The target was outer membrane protein assembly factor BamE from Microcystis.

Target sequence: MREEILGELKLDLSAQQVIQLLGNPTQKGQVEFWAGDALYHQYWYYPNQGITLSMASETEKGQQNIAFIKLVSPSTLPTKRGITIGSSIEEVSLAYAKEKDQEMSIPDQTFVAGSIYGGLIFTFDQGRVIEIFLGAAAE

Starting nanobody, numbered sequentially along the chain: QLQLVESGGGLVQAGGSMRLSCAASRNISRLPMGWHRQAPGKQRELVAKILGSSTKYADSVKGRFTISRDNTKNTVYLQMNSLKVEDTAVYYCAATDYRIDGDYWGQGTQVTVSS

The predicted pose of the binder on its target:
Amino acid sequence: MREEILGELKLDLSAQQVIQLLGNPTQKGQVEFWAGDALYHQYWYYPNQGITLSMASETEKGQQNIAFIKLVSPSTLPTKRGITIGSSIEEVSLAYAKEKDQEMSIPDQTFVAGSIYGGLIFTFDQGRVIEIFLGAAAE
Amino acid sequence: QLQLVESGGGLVQAGGSMRLSCAASRNISRLPMGWHRQAPGKQRELVAKILGSSTKYADSVKGRFTISRDNTKNTVYLQMNSLKVEDTAVYYCAATDYRIDGDYWGQGTQVTVSS
């Protein structure tokens, strides 16, 4: 499956790689165990860049890697195909038509692209992207 | 909302096999799913997890248990072979949905392994 990126961010980057790219987060959340993936998750917040990461590890104090990425305003990070916060529904549809999940997408609200191993979810408000989610699976 | 319902538990003799099912009320193909268990007086522990085709097992069950998924039936399975008395527990199915920051649990199914 093709790997998607958000700027230079992608799933499974290590905490060290994230710090090299973005610096330390403004705030770190609590470490919490999530039962479905059986991983310890900690949010890393970069509000001035519009980035939230979930950093996941196998143990409570173990090595952390990006499990998912959420972008909101004021992020300018593009997807691999050039979609950003503020892109139109039409731009998303043109860029990701072949990857559209018809069953999971909701017209004018969400556009789901990609596979169960990794994919993008675009959330719209008034015809414009307000959130980009990259996640679902580590590969 | 997502509902998870476990089935297939019961009484089995040591050395035997049993298959647990976890039926989901909607599409689970994009969700991490896991089986956990809680023996009397013990803390709940991970048994097996699955995301896509990737699987992982607790050391105590490796080689004996197999987790699998049938997305056309929205169902996750746990095949348990070479059962031991120590496998006696309530078995729970769980799912995580990264978009809503939350876990879903089933009600659990009792597995009792007699000697």

All structures and binding outcomes here were computed predictions, not lab measurements.

## Mutant 1: S29A

The first change removed the hydroxyl from Ser29, a residue in the binder's CDR1 loop that only grazed the target's Ile116. The prediction was that S29A probably made no difference to binding. Ala29 had no consistent contact with the target, which suggested that the serine had contributed little. The starting design stayed in place.

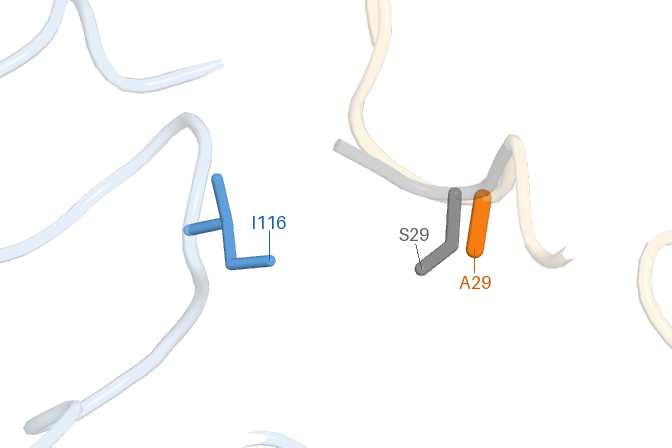
S29A beside target Ile116, with the old side chain in gray, the new one in orange and the target residue in blue. Throughout, dashed lines are the polar contacts of just the one model drawn; the discussion ignores those that don't recur across predictions.

## Mutant 2: A95K and Y98E

This mutant put two charged residues into CDR3. Ala95 had lightly touched target Gly36, while Tyr98 lay against target Trp34, Asp37, His41, Phe68, Phe133 and Ala136 and hydrogen-bonded to Asp37. Per the model, the pair probably lowered affinity sharply, and it was dropped.

No reliable bound arrangement emerged. Glutamate plausibly suited neither the aromatic surroundings nor the nearby negative Asp37, but the long lysine could also have been responsible.

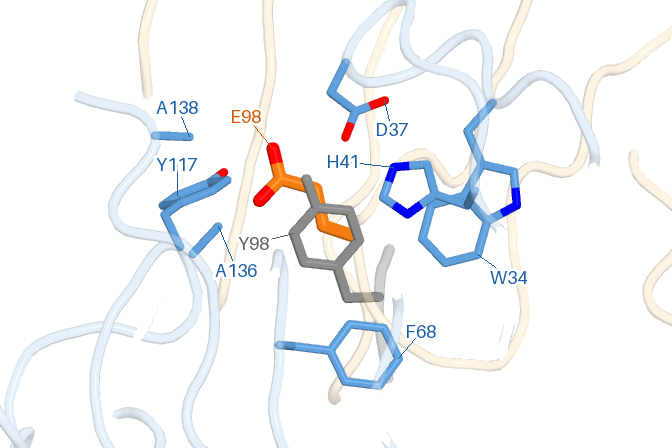
Y98E among target Trp34, Asp37, His41, Phe68 and Ala136.

## Mutant 3: Y98F

Y98F kept the ring that sat in that aromatic patch and removed the hydroxyl that bonded to target Asp37. The computed verdict: a worse binder, so tyrosine stayed.

Phe98 retained most of the packing, trading target Ala136 for Ala137, but the hydrogen bond was gone. New contacts from binder Pro32 to target Ala137 and from binder Lys49 to target Asp37 apparently could not make up for it.

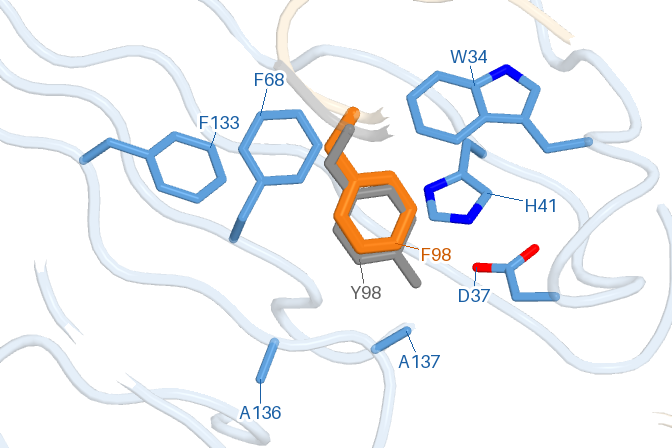
Y98F with target Trp34, Asp37, His41, Phe68, Phe133, Ala136 and Ala137.

## Mutant 4: S53F

In CDR2, Ser53 rested against target Tyr117 and hydrogen-bonded to it. S53F replaced this small polar side chain with a large hydrophobic ring. If tested, the mutant was expected to come out level with the starting design.

Phe53 lost the hydrogen bond but lay against both Ile116 and Tyr117 of the target. Either the exchange was roughly even or the position mattered little, and the change was not kept.

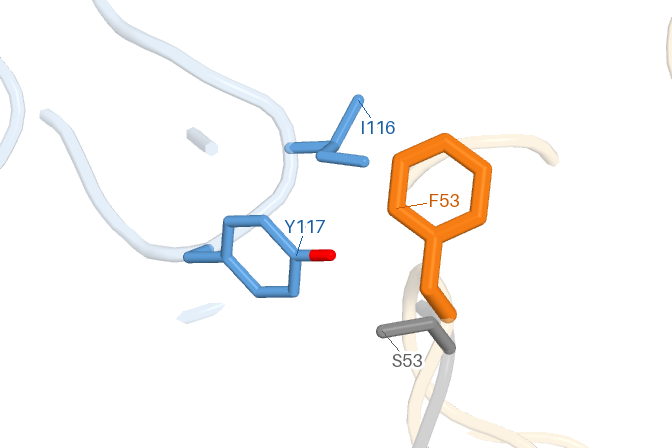
S53F next to target Ile116 and Tyr117.

## Mutant 5: T96A

T96A trimmed a CDR3 threonine that touched target Trp34 and Gly36 and hydrogen-bonded to the Gly36 backbone. In silico, the change raised affinity, and this became the best design so far.

Ala96 still touched both residues, without the hydrogen bond. Elsewhere, target Lys70 gained a backbone hydrogen bond from binder Arg99 and a salt bridge with binder Asp101, and binder Arg30 reached target Ala138. Binder Lys49 lost its salt bridge to target Glu58, and binder Asp101 stopped packing against target Tyr43. The smaller side chain may have let CDR3 settle into a better overall fit.

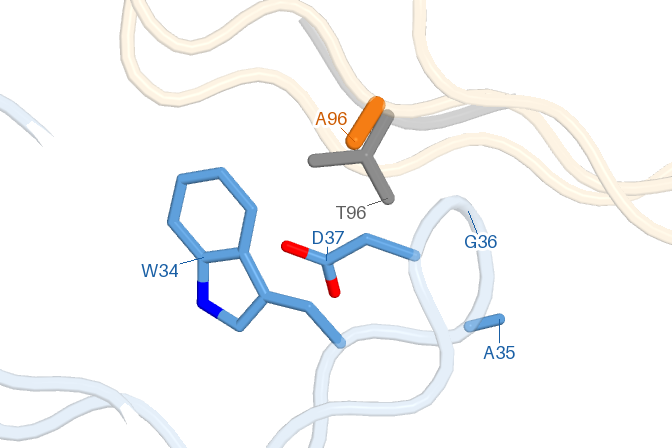
T96A against target Trp34, Ala35, Gly36 and Asp37.

## Mutant 6: R99Y and D101G

Two CDR3 changes were made on top of T96A. Arg99 had contacted target Ile121 and made a backbone hydrogen bond to target Lys70. Binder Asp101 had a hydrogen bond to target Tyr43 and a salt bridge to Lys70. Together, the model indicated, R99Y and D101G probably improved binding, and both were carried forward.

Tyr99 kept the arginine's contacts, added packing against target Phe133 and hydrogen-bonded to target Thr123. Gly101 only brushed target Trp34 and Tyr43, while binder Tyr98 picked up target Ala67. A ring with a polar tip seemed well matched to the surface near position 99, but glycine's flexibility might also have helped, and neither change was tried alone.

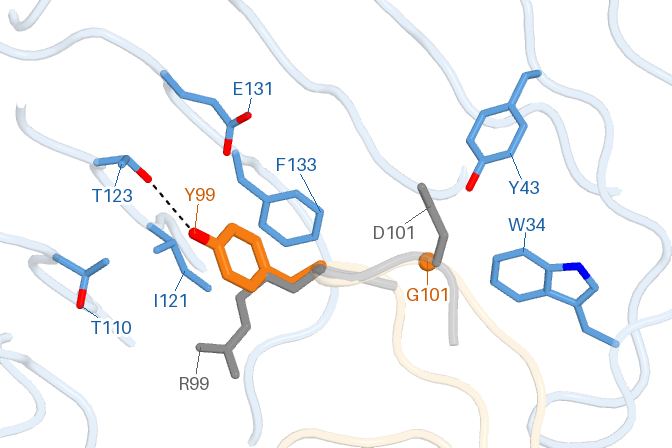
R99Y and D101G with target Trp34, Tyr43, Ile121, Thr123 and Phe133.

## Mutant 7: S53T

S53T added a methyl group to Ser53 in CDR2, which by now had no lasting contact with the target. Per the model, it probably did not alter affinity, and it was set aside. Thr53 found no regular partner either. Together with S53F, this pointed to a tolerant position at the edge of the interface.

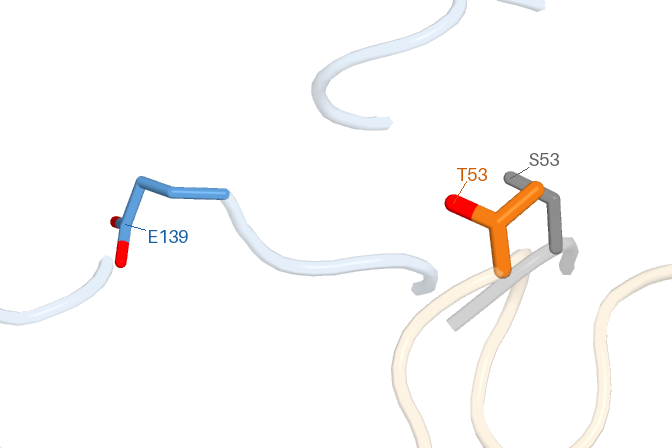
S53T shown with target Glu139.

## Mutant 8: D103L

Binder Asp103, in CDR3, sat against target Trp34 and Ala35 and hydrogen-bonded to the backbone of Ala35 and Gly36. D103L substituted a similarly branched but nonpolar side chain. In a test, it would be expected to finish far behind the best design so far, so aspartate stayed.

The model could not place this mutant on the target with confidence. A likely reason was that leucine's side chain cannot accept hydrogen bonds, which would leave the backbone of the target's loop without its partner.

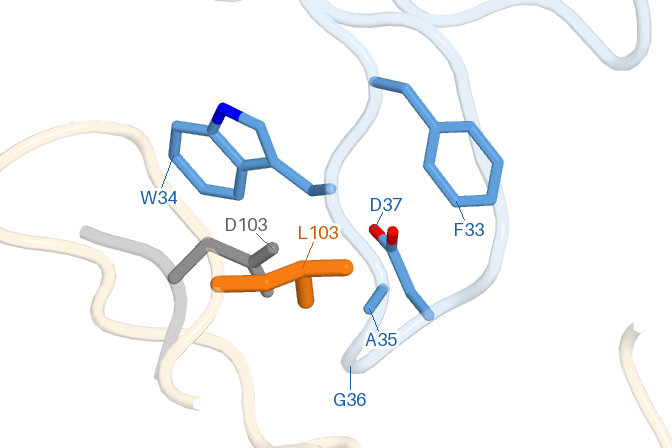
D103L overlaid on the earlier design's pose, with target Phe33, Trp34, Ala35, Gly36 and Asp37.

## Mutant 9: Y98V

Y98V put a short, branched side chain in place of the CDR3 tyrosine, which spanned target Trp34, Asp37, His41, Ala67, Phe68, Phe133 and Ala136 and still hydrogen-bonded to Asp37. The predicted result: a much worse binder, which was discarded.

Val98 reached only Phe133, and binder Ala96 lost touch with target Trp34. Being hydrophobic was apparently not enough at a site that called for tyrosine's reach, flat ring and polar tip.

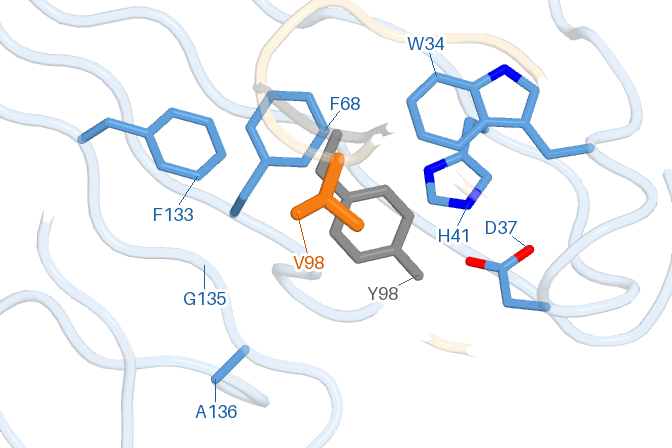
Y98V amid target Trp34, Asp37, His41, Phe68, Phe133 and Ala136.

## Mutant 10: Y98F

Y98F was tried again, now alongside Ala96, Tyr99 and Gly101, once more removing the hydroxyl that bonded to target Asp37. In silico, it lowered affinity and was not adopted.

Phe98 held on to target Trp34, Asp37, His41, Phe68 and Phe133, but lost the hydrogen bond and the contacts with Ala67 and Ala136. A setback in both backgrounds argued that the hydroxyl mattered, and the larger one with valine suggested that the ring did too.

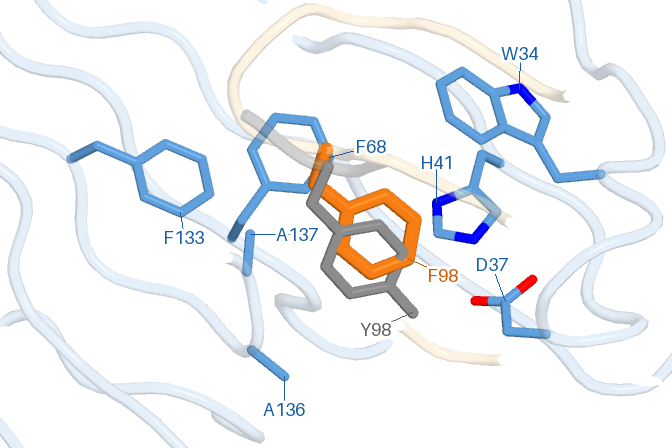
Y98F surrounded by target Trp34, Asp37, His41, Phe68 and Phe133.

## Mutant 11: M33V

M33V shortened a CDR1 methionine whose backbone hydrogen-bonded to the backbone of target Gly36. According to the prediction, it probably had no effect on binding, and methionine was retained. Val33 made the same bond, presumably because a link between main chains does not require a particular side chain.

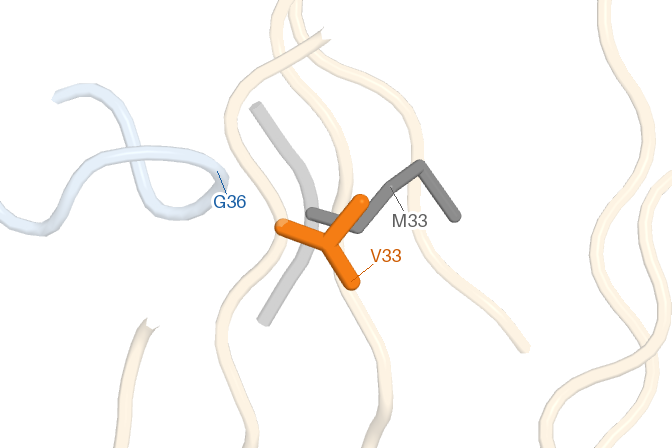
M33V beside target Gly36.

## Mutant 12: L51R

Leu51 in CDR2 made only glancing contact with target Ala136, and L51R gave it a long, positively charged side chain. Per the model, this probably left affinity where it was.

Arg51 also just skimmed Ala136, so neither side chain seemed to contribute much. A hydrogen bond appeared between binder Asn27 and target Glu103 without evident benefit, and the change was left behind.

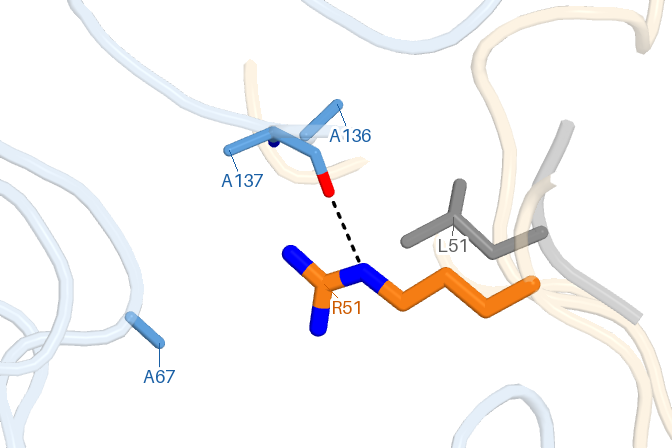
L51R near target Ala67, Ala136 and Ala137.

## Mutant 13: K56Y

K56Y replaced a CDR2 lysine that formed a salt bridge with target Glu58. If tested, the mutant was expected to tie with the best design so far, and it was not taken forward.

Tyr56 had no stable contact with the target, so the bridge appeared dispensable. Salt bridges on a protein's surface often add little, because water already accommodates both charges well.

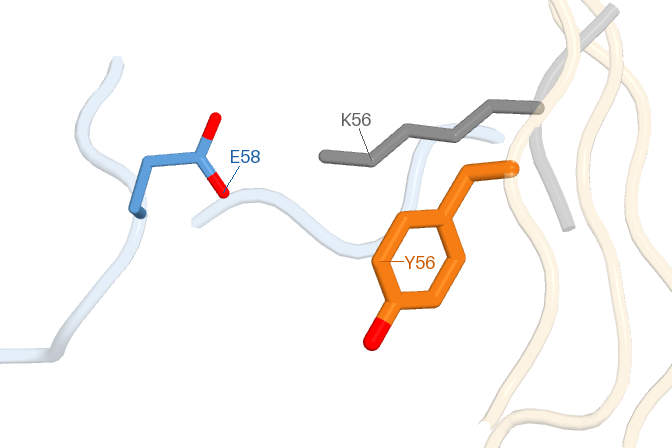
K56Y with target Glu58.

## Mutant 14: G102A

G102A added a methyl group to a CDR3 glycine that lay just within reach of target Trp34. In silico, affinity rose, making this the best design so far.

Ala102 touched Trp34 just as lightly, so the contacts did not explain the gain. One possibility was that alanine, being less flexible than glycine, helped hold the loop in its bound shape.

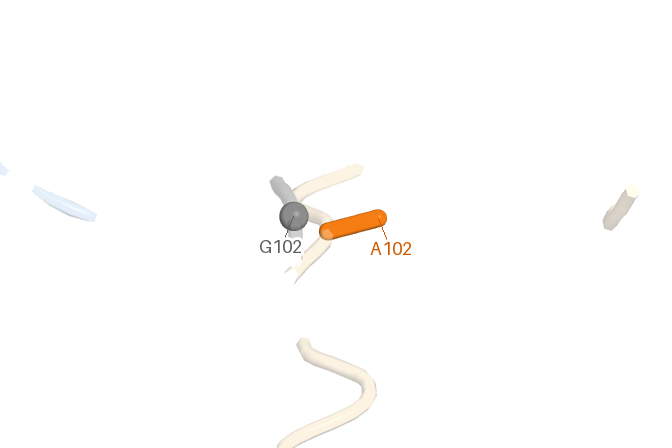
G102A, with no target residue close enough to be drawn.

## Mutant 15: A94I

Ala94, at the base of CDR3, sat against target Ala35. A94I swapped its methyl for a larger, branched hydrophobic group. The model's forecast was that this probably impaired binding severely, and alanine was kept.

Ile94 contacted target Gly36 instead. Binder Met33 and Gly34 lost their backbone hydrogen bonds to Gly36, and binder Arg30 lost its salt bridge to target Asp101. New contacts from binder Arg26 to target Met104 and from binder Lys49 to the backbone of target Ala38 did not compensate. The extra bulk likely pushed the target's loop out of its close fit.

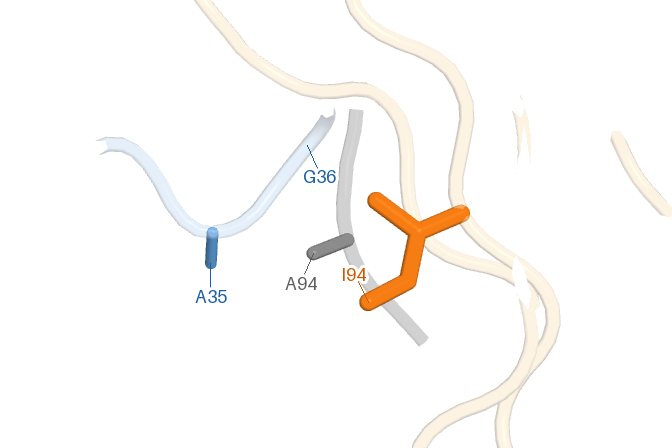
A94I next to target Ala35 and Gly36.

## The final design

The best design overall was mutant 14, carrying T96A, R99Y, D101G and G102A. It was predicted to bind far better than the start, with a confidently modelled interface.

Final sequence: QLQLVESGGGLVQAGGSMRLSCAASRNISRLPMGWHRQAPGKQRELVAKILGSSTKYADSVKGRFTISRDNTKNTVYLQMNSLKVEDTAVYYCAAADYYIGADYWGQGTQVTVSS

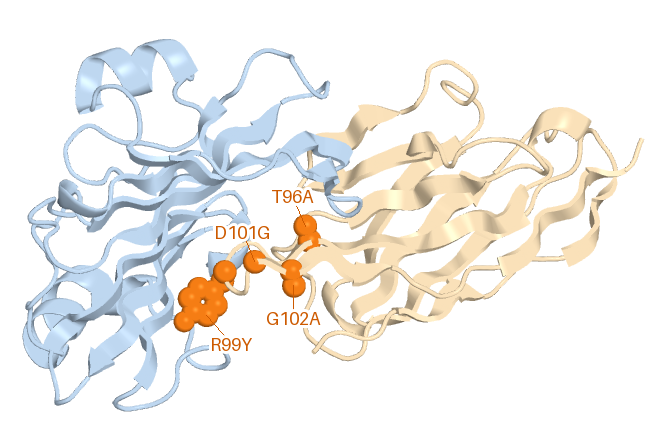
The whole final complex, with the target in pale blue, the binder in pale orange and the side chains that differ from the start as orange spheres.

## What BamE wants from a binder

The predictions favored a close fit around the target stretch from Trp34 to Asp37. That meant small side chains at binder positions 94 and 96, and Asp103 to hydrogen-bond with the target's backbone. The main chain of binder Met33 and Gly34 also held this stretch, as did framework residues His36 and Trp105, which were never varied.

Next to it, the model favored binder Tyr98, with its ring among the target's aromatic residues and its hydroxyl on target Asp37. Tyr99, lying on target Ile121 and Phe133 and bonding to Thr123, was favored jointly with Gly101, and alanine was preferred to glycine at 102. Binder positions 29, 33, 51, 53 and 56 accepted the substitutions tried without predicted gain or loss.

The changes to avoid, by these predictions, were added bulk at 94, a nonpolar replacement for Asp103, the charged pair A95K and Y98E, and anything that took the ring or hydroxyl from Tyr98.